# An antibody Fv against a helical face of a DUF86 protein

The starting design is an antibody Fv modelled against the helices of a DUF86 domain-containing protein from the Microgenomates group. All structures and outcomes here are computed predictions, and none comes from an experiment.

Target sequence: MTQLDNVDKIVLRLDKLKEFVKELKTYQNTTKEELEEDFKTAAMVDRFLELACESVLDISRLVVTDQRLKIPEDSKGYISALGKAGILEEKFAEEFSKIAGFRNILVHMYLDIDYGEVADKINNKLGDFEKFSQQIAKFYELRAKN

Starting design: VH: QVQLQESGPGLVKPSETLSLTCTVSGFSVSEYSWHWVRQAPGKGLEWLGVISFLGITHYNTPFTSRLTISVDTSKNQFSLKLSSVTAADTAVYYCARLTLLFEAHWGQGTLVTVSS VL: EIVLTQSPDFQSVTPKEKVTITCRASQSVGSDLHWYQQKPDQSPKLLIKHADILESGIPSRFSGSGSGTDFTLTINSLEAEDAATYYCQQDDQYPLTFGQGTKLEIK

Predicted structure:
């Protein structure tokens, strides 16, 4: 029951993350300059990036709890812990953990948002969210077989 | 354009199994999570369950012993079976994609009446 | 299980008036709260997703707000076609749950 509840929550959030990434893909090819000049588009992109990042962090917390890993000291640490446990590829997890800082800027420091970085994320980095999803899904599929 | 269409008998006898199929067009049934929701006449919406894109099911608590949701990828369909029905199971049944995209998609709904 | 309680259950409203419908969750759902409109003999139609994101094709007189446990759907200038039943729905966790509904009629 408890383990199934955690897996159910993880699957629900993987489904949400897939949809947020699909939404963000409709904004691919949007430039830094367009984001700086079109506040409606920027607001939508910022919001969906926030939701995608939050999903990654929520999933990471759920996996740490489900697998009884050491509870880390900060949000970035949850993603890193998955790399050290072999649930994510370790080099990928180290780099991807930086989305914790990015999410914090989107939520709390909106005047400091770097739209060059936002443009880079939507044009070049959406595959990282998909890679995260795929590695988490694969981990739980293999355990279900055992 | 994504479309969902329910099919199945509109009349089911008490104690028998209610069986419905949702035909999906515009997407592969294996790409998304698929839900069943029902609405008794004059009543609110009641979530029945889901089959996830990983093939994992979750059923609402009152239905865990009676409900089965499954996918047939070759026909691009997913299905609902509700066993041991009573008059309380009379409702409009909807198949749905309840995910958070541009288009939350619901079928048109099909009324199933449980009567002798 | 997360219980969603809407208020009011029913409201009769004059056209052009502002309408507010609330949804209270029994525990925090973050922003995972969505609003649907349902007209008689029709499927539910998504209006607002993630508390405050207007669904594509929905008129701008509709808006949503809130987070955590307290959420609001607002119709700024009611039109006759807005007569319907409105439901909030959460997907923070399974089972997914709906509010009991708010029926909105035109005077």
């Amino acid at each position: 029951m408890t383990q199934l509840d955690n897996v159910d929550k993880i699957v629900l959030r993987l489904d949400k993350l897939k949809e947020f990434v699909k939404e963000l893909k409709t904004y691919q090819n949007t430039t830094k300059e367009e984001l700086e000049e079109d506040f409606k588009t920027a607001a939508m992109v910022d919001r969906f990036l926030e939701l995608a990042c939050e999903s990654v962090l929520d999933i990471s917390r759920l996996v740490v709890t489900d697998q009884r890993l050491k509870i880390p000291e900060d949000s970035k640490g949850y993603i890193s812990a998955l790399g050290k446990a072999g649930i994510l590829e370790e080099k990928f997890a180290e780099e991807f953990s930086k989305i914790a800082g990015f999410r914090n800027i989107l939520v709390h420091m909106y005047l400091d948002i770097d739209y060059g970085e936002v443009a880079d994320k939507i044009n070049n980095k959406l595959g990282d969210f998909e890679k995260f999803s795929q590695q988490i899904a694969k981990f739980y599929e293999l355990r279900a077989k055992n | 354009q994504v479309q969902l269409q329910e099919s199945g008998p509109g009349l089911v006898k008490p104690s028998e199994t209610l069986s419905l199929t949702c035909t999906v067009s515009g997407f592969s049934v294996s790409e998304y999570s698929w839900h069943w929701v029902r609405q008794a006449p004059g009543k609110g919406l009641e979530w029945l369950g889901v089959i996830s894109f990983l093939g994992i099911t979750h059923y609402n608590t009152p239905f865990t012993s009676r409900l089965t949701i499954s996918v047939d990828t070759s026909k691009n369909q997913f299905s609902l079976k509700l066993s041991s029905v009573t008059a309380a199971d009379t409702a409009v049944y909807y198949c749905a994609r309840l995910t958070l995209l541009f288009e939350a998609h619901w079928g048109q709904g099909t009324l199933v009446t449980v009567s002798s | 299980e997360i219980v969603l309680t809407q208020s009011p259950d029913f409201q009769s409203v004059t056209p052009k008036e502002k309408v507010t419908i609330t949804c209270r969750a029994s525990q925090s759902v973050g922003s995972d709260l969505h609003w649907y409109q349902q007209k008689p003999d029709q499927s539910p139609k998504l209006l607002i997703k993630h508390a405050d994101i207007l669904e594509s094709g929905i008129p701008s007189r509709f808006s949503g707000s809130g987070s955590g446990t307290d959420f609001t759907l607002t119709i700024n200038s009611l039109e006759a076609e807005d007569a319907a039943t409105y439901y909030c729905q959460q997907d923070d966790q399974y089972p997914l749950t709906f509010g009991q509904g708010t029926k909105l009629e035109i005077k």

HC and LC mark the binder's heavy and light chains. Numbering runs sequentially along each chain and follows no antibody scheme.

The site mixes charged and nonpolar side chains. HC Phe53 lies against target Leu14 and Asp15, HC His58 hydrogen-bonds to target Asp8, and CDR-H3 covers target Lys16, Glu19, Glu23 and Thr26. Aspartates supply the light chain's salt bridges: LC Asp32 and Asp91 to target Lys16, LC Asp52 to target Arg47, and LC Asp92 to target Arg13. LC His50 and Ile53 rest on a nonpolar patch formed by target Phe20, Phe48 and Leu51.

## The heavy-chain loops and CDR-L3

Design 1, HC F27Y + HC L54D + LC D91G, is predicted to be neutral, and the starting design remains the baseline. Glycine at LC 91 gives up the salt bridge, backbone hydrogen bond and packing with target Lys16. HC 54 leaves target Ala137 and only grazes Phe48, while HC 27 loses its faint contact with target Lys22. The Fv adopts a different pose, so the tie does not show that these contacts are dispensable in the original one.

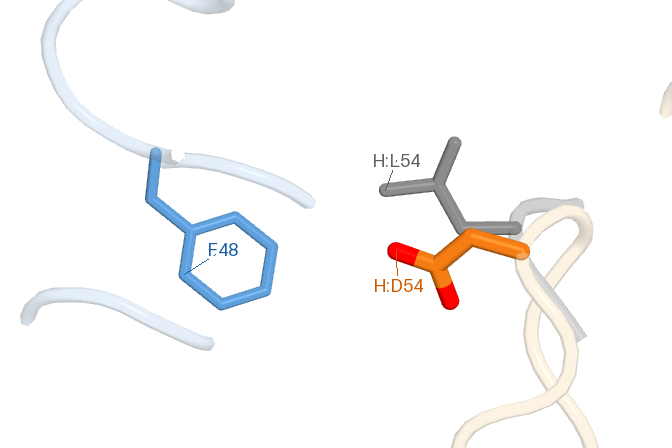
HC L54D near target Phe48, with the old binder laid onto the new pose; the old side chain is gray, the new one orange and the target blue. Here and below, any dashes link polar atoms that lie close in one sampled model; the description keeps to bonds found in a majority of the models.

Design 2 carries LC Q93F alone, and computed binding goes down sharply. LC Gln93 only brushes target Leu12, yet with phenylalanine the Fv cannot be placed reliably. That light contact does not explain so large a loss, though a bulky ring might disturb the neighboring CDR-L3 residues that hold the target. The baseline stands.

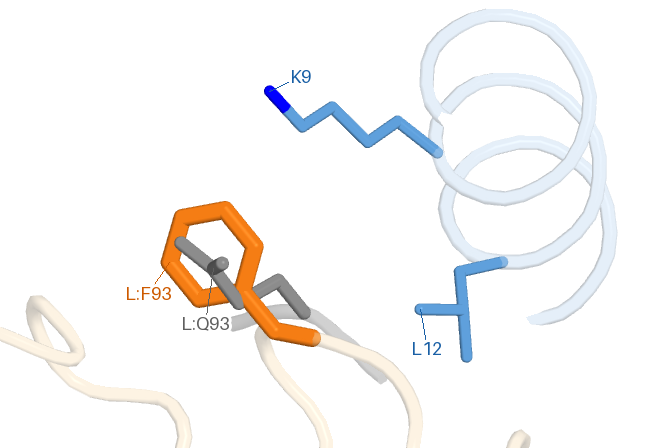
LC Q93F beside target Lys9 and Leu12.

Design 3, HC F53N + HC H58N + HC L101P + HC F102L, is predicted to be strongly deleterious and is dropped. In the baseline, these positions touch the target helix from Asp8 to Thr26, with HC Leu101 on target Glu19. The variant has no dependable pose. Shrinking several rings while adding a proline to CDR-H3 plausibly removes too much packing, but no one mutation can be blamed.

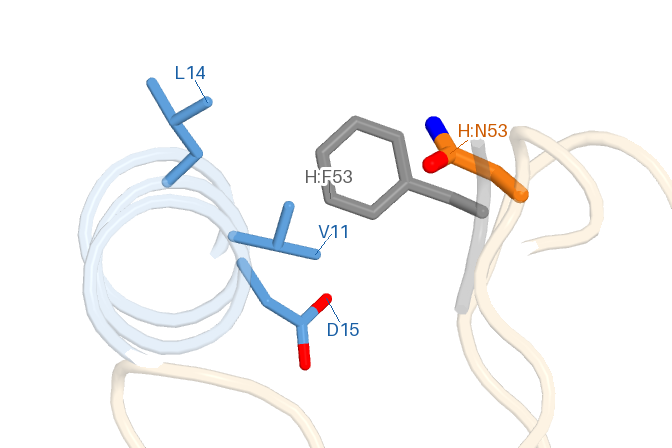
HC F53N with target Val11, Leu14 and Asp15, the variant laid onto the earlier pose.

For design 4, HC F53H + HC L54I + LC D91Y + LC Y94E, computed binding falls steeply, leaving the baseline unchanged. The model is unsure where this Fv sits, so only the old contacts offer clues. Tyrosine at LC 91 cannot keep the salt bridge to target Lys16, and glutamate at LC 94 puts an acid where a ring lay against target Asp8 and Leu12. The HC mutations may also alter packing on target Leu14, Asp15 and Ala137.

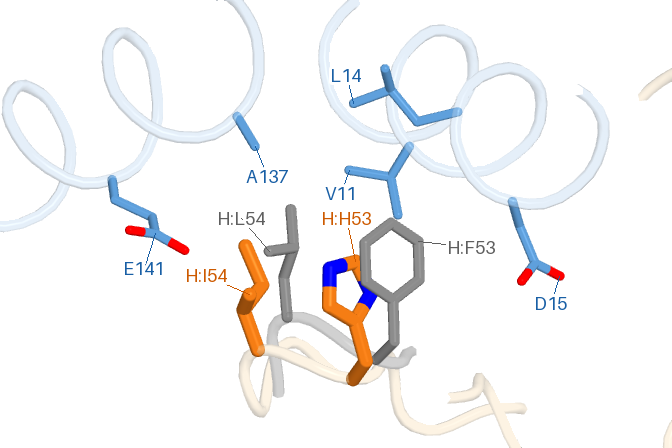
HC F53H + HC L54I with target Val11, Leu14, Asp15, Ala137 and Glu141, the variant laid onto the earlier pose.

## CDR-H2 near target Asp8, with CDR-H3

Design 5, HC G55E + HC I56R + HC L101I, is predicted to be beneficial and becomes the baseline. Where HC Ile56 only skimmed the surface, arginine forms a salt bridge with target Asp8 and lies against Val7 and Leu142. HC Ile101 reaches target Phe20 and Phe48, suitable partners for a nonpolar side chain. HC Glu55 makes just a glancing contact with target Asn146, and HC His58 loses its packing on target Asp8. Arg56 and Ile101 look the likelier contributors, though neither is isolated.

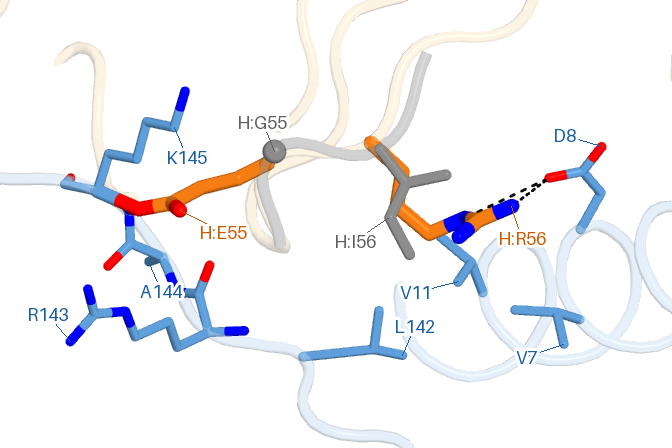
HC I56R + HC G55E with target Val7, Asp8, Val11 and Leu142 through Lys145.

Design 6 makes the single mutation HC R56E, which is predicted to be very harmful and is not kept. No convincing complex emerges. The charge reversal replaces the partner of target Asp8 with another acid, so attraction probably turns into repulsion.

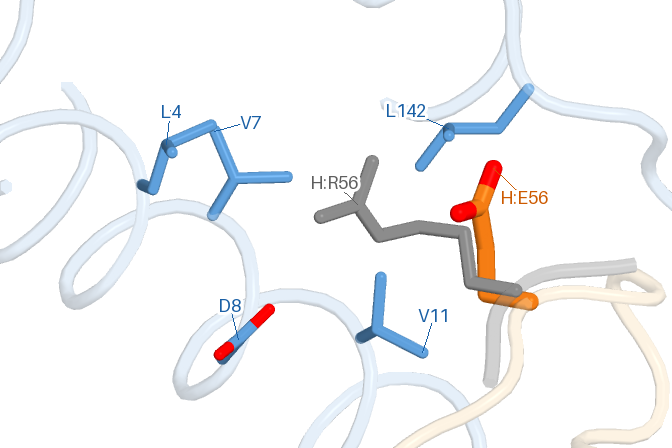
HC R56E among target Leu4, Val7, Asp8, Val11 and Leu142.

With HC R56I + HC T99E + HC F102L, design 7 shows a large drop in computed binding, and design 5 stays the baseline. Its placement is uncertain. Isoleucine cannot form the salt bridge to target Asp8, glutamate replaces a threonine lying against acidic target Glu19, and leucine replaces a ring touching target Glu19, Glu23 and Phe48. The starting design docks with HC Ile56, so that reversion alone may not account for the loss.

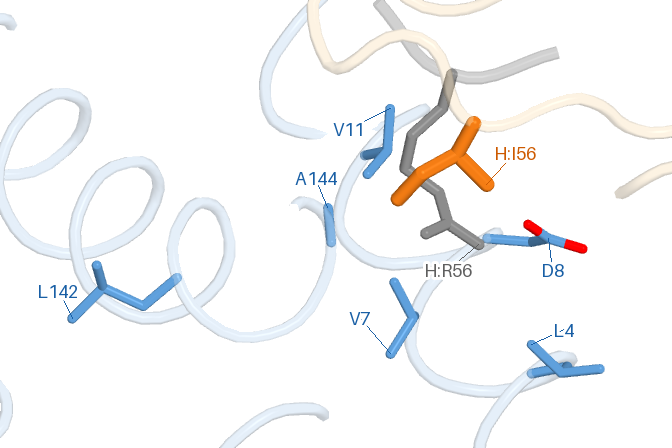
HC R56I with target Leu4, Val7, Asp8, Val11, Leu142 and Ala144.

## Around target Arg13, Lys16 and Phe20

Computed binding goes up in design 8, HC L100P + LC D92Y, and both mutations carry forward. Neither leucine nor proline at HC 100 holds a lasting target contact in this background. LC Tyr92 keeps the backbone hydrogen bond to target Arg13 but gives up the salt bridge. The contacts do not explain the gain; proline may stiffen CDR-H3 in a useful shape.

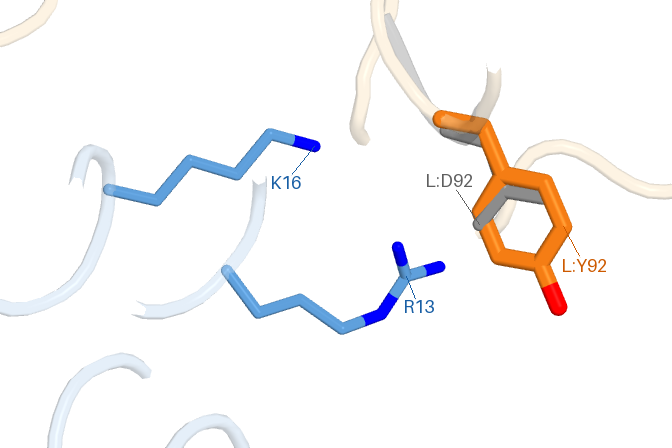
LC D92Y beside target Arg13 and Lys16.

Design 9, LC H50M, is predicted to be helpful and takes over as the baseline. Like histidine, methionine rests on target Phe20 and Leu51 and makes a backbone hydrogen bond with Arg47. LC Asp91 loses its backbone hydrogen bond to target Lys16. With no new contact to credit, one possibility is that the flexible side chain fits the nonpolar patch better in this particular background.

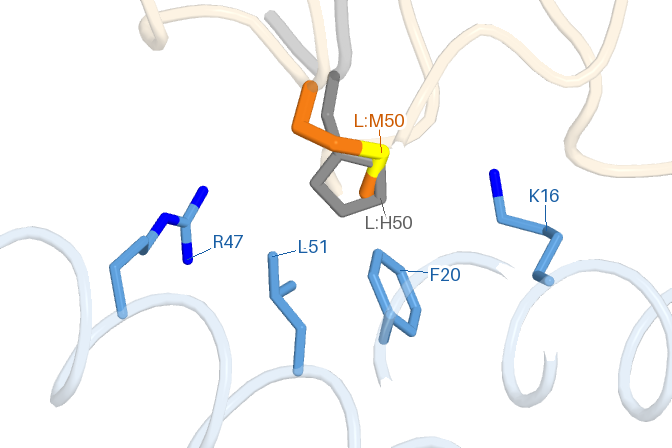
LC H50M with target Lys16, Phe20, Arg47 and Leu51.

Design 10 combines HC I101Y + LC D32W and is predicted to be strongly deleterious, so neither is kept. LC Trp32 lies against target Lys16 and Phe20 but forfeits the salt bridge to that lysine. HC Tyr101 picks up target Lys16 and loses Phe48. Although LC Asp91 regains its backbone hydrogen bond, packing disappears between HC Phe102 and target Thr26, LC Met50 and target Phe20, and LC Ile53 and target Phe48. The large rings appear to crowd the same area and displace their neighbors.

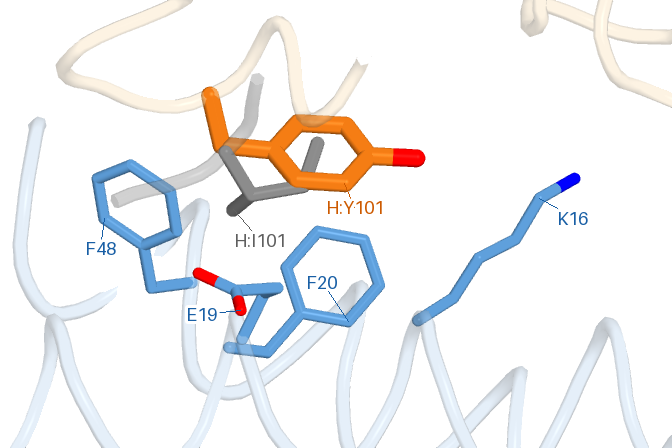
HC I101Y with target Lys16, Glu19, Phe20 and Phe48.

In design 11, LC M50H + LC Y92D, computed binding goes down, and design 9 remains the baseline. LC His50 has the same partners as methionine, while LC Asp92 trades the tyrosine's packing on target Arg13 for a salt bridge. Hydrogen bonds also appear from LC Ser31 to target Arg47 and from LC Asp91 to target Lys16. The loss agrees with designs 8 and 9: extra polar contacts need not improve predicted binding, perhaps because polar groups must shed water to make them.

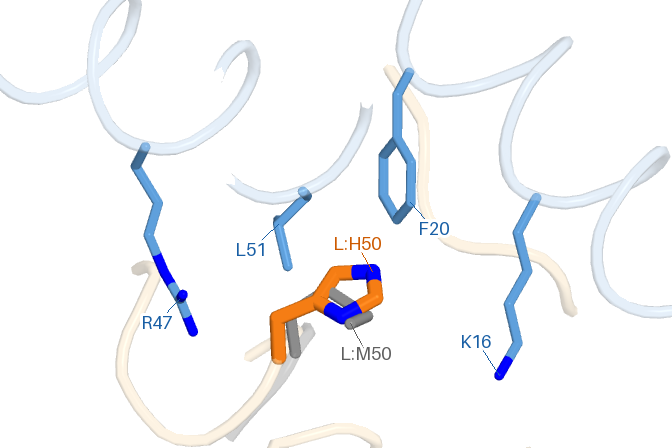
LC M50H with target Lys16, Phe20, Arg47 and Leu51.

Design 12, HC S52D + HC I101N + LC I53D + LC Y92R, is predicted to be very harmful and is set aside. HC Asp52 sits near target Asp8 and LC Arg92 near target Arg13, pairing like charges in both places. HC Asn101 loses target Phe20 and Phe48, and LC Asp53 scarcely reaches target Met44, Arg47 and Phe48, which isoleucine covered. Repulsion and lost nonpolar packing probably both contribute.

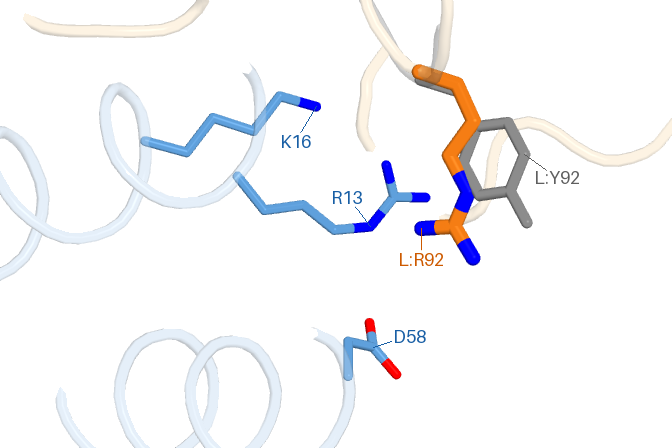
LC Y92R with target Arg13, Lys16 and Asp58.

## Around target Asp15, Glu19 and Arg47

Design 13, HC F102L + HC A104L + LC S31T + LC M50H, is predicted to be beneficial and becomes the baseline. LC Thr31 hydrogen-bonds to target Arg47, which serine only grazed. LC His50 keeps methionine's contacts and adds packing and a hydrogen bond with target Glu19, both absent in design 11. HC Leu102 holds target Lys22 and Glu23 but releases Thr26, and HC Leu104 has no stable target contact.

Elsewhere, target Asp15 gains a backbone hydrogen bond with HC Ser33 and a salt bridge with HC Arg97, while some packing on target Lys22 and Leu142 is lost. This suggests a small resettling of the interface. The gain belongs to the combination, since HC F102L and LC M50H both appeared earlier in designs that fared worse.

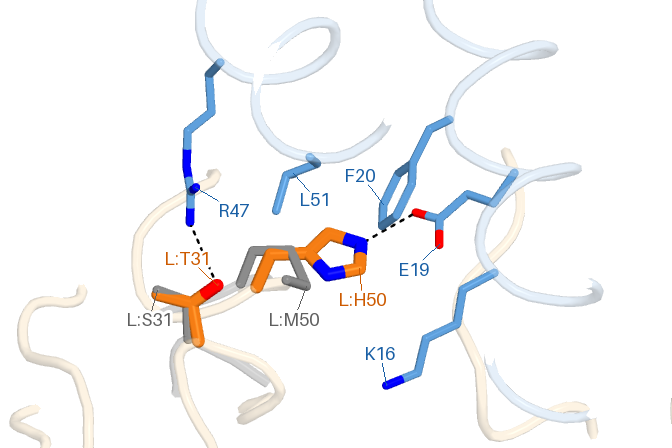
LC M50H + LC S31T with target Lys16, Glu19, Phe20, Arg47 and Leu51.

Design 14, HC S52F + LC H50F + LC Y94I, lowers computed binding and is not adopted. LC Phe50 still covers target Phe20 and Leu51 but cannot hydrogen-bond to Glu19. LC Ile94 hardly reaches target Asp8 and Leu12, where tyrosine packed. HC Phe52 gains packing on target Val11 and Leu12, while HC Phe53 loses target Val11 and HC Ser33 loses its bond to target Asp15. New contacts elsewhere, including a salt bridge from HC Glu31 to target Lys22, apparently do not compensate.

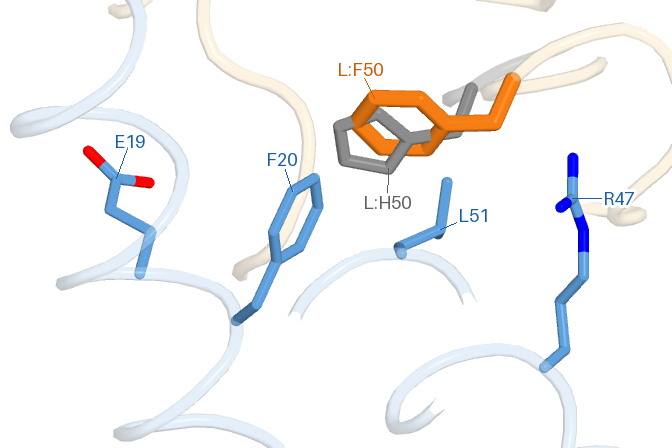
LC H50F with target Glu19, Phe20, Arg47 and Leu51.

## The whole interface

Design 13 is the best overall, with a confidently modelled interface and predicted binding far above the start. It carries HC G55E + I56R + L100P + L101I + F102L + A104L and LC S31T + D92Y.

Final design: VH: QVQLQESGPGLVKPSETLSLTCTVSGFSVSEYSWHWVRQAPGKGLEWLGVISFLERTHYNTPFTSRLTISVDTSKNQFSLKLSSVTAADTAVYYCARLTPILELHWGQGTLVTVSS VL: EIVLTQSPDFQSVTPKEKVTITCRASQSVGTDLHWYQQKPDQSPKLLIKHADILESGIPSRFSGSGSGTDFTLTINSLEAEDAATYYCQQDYQYPLTFGQGTKLEIK

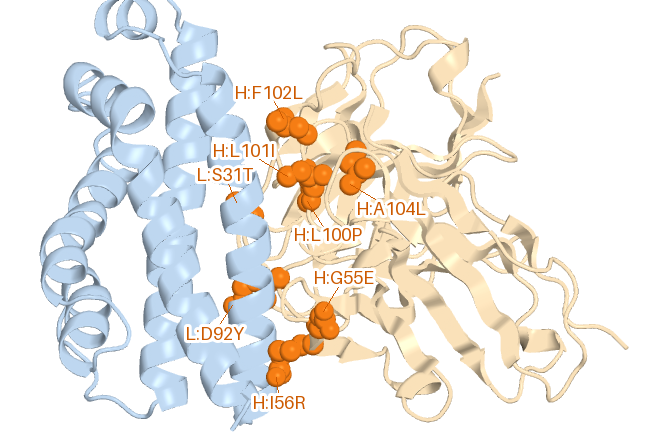
The final complex, with the target pale blue, the binder pale orange and the side chains that differ from the start as orange spheres.

The predictions favor a binder that complements the target's charges. HC Arg56 meets target Asp8, HC Arg97 meets target Asp15, and framework LC Lys49 meets target Glu23. LC Asp32 and Asp91 hold target Lys16, while LC Asp52 and Thr31 engage target Arg47. Of these positions, only HC 56 is tested alone. Target Arg13 does not appear to need a salt bridge, as tyrosine at LC 92 serves in the best designs.

Between the charges, the predictions favor moderately sized nonpolar residues at HC 101 and LC 53, and aromatic rings at HC 53 and LC 94. LC 50 should cover target Phe20 and Leu51, with methionine or, where it can also reach target Glu19, histidine.

They disfavor an acid at HC 56 and phenylalanine at LC 93. On the weaker evidence of combined mutations, they also disfavor other acids facing target Asp8 or Glu19, arginine facing target Arg13, polar replacements beside target Phe48, and large rings at HC 101 and LC 32 together.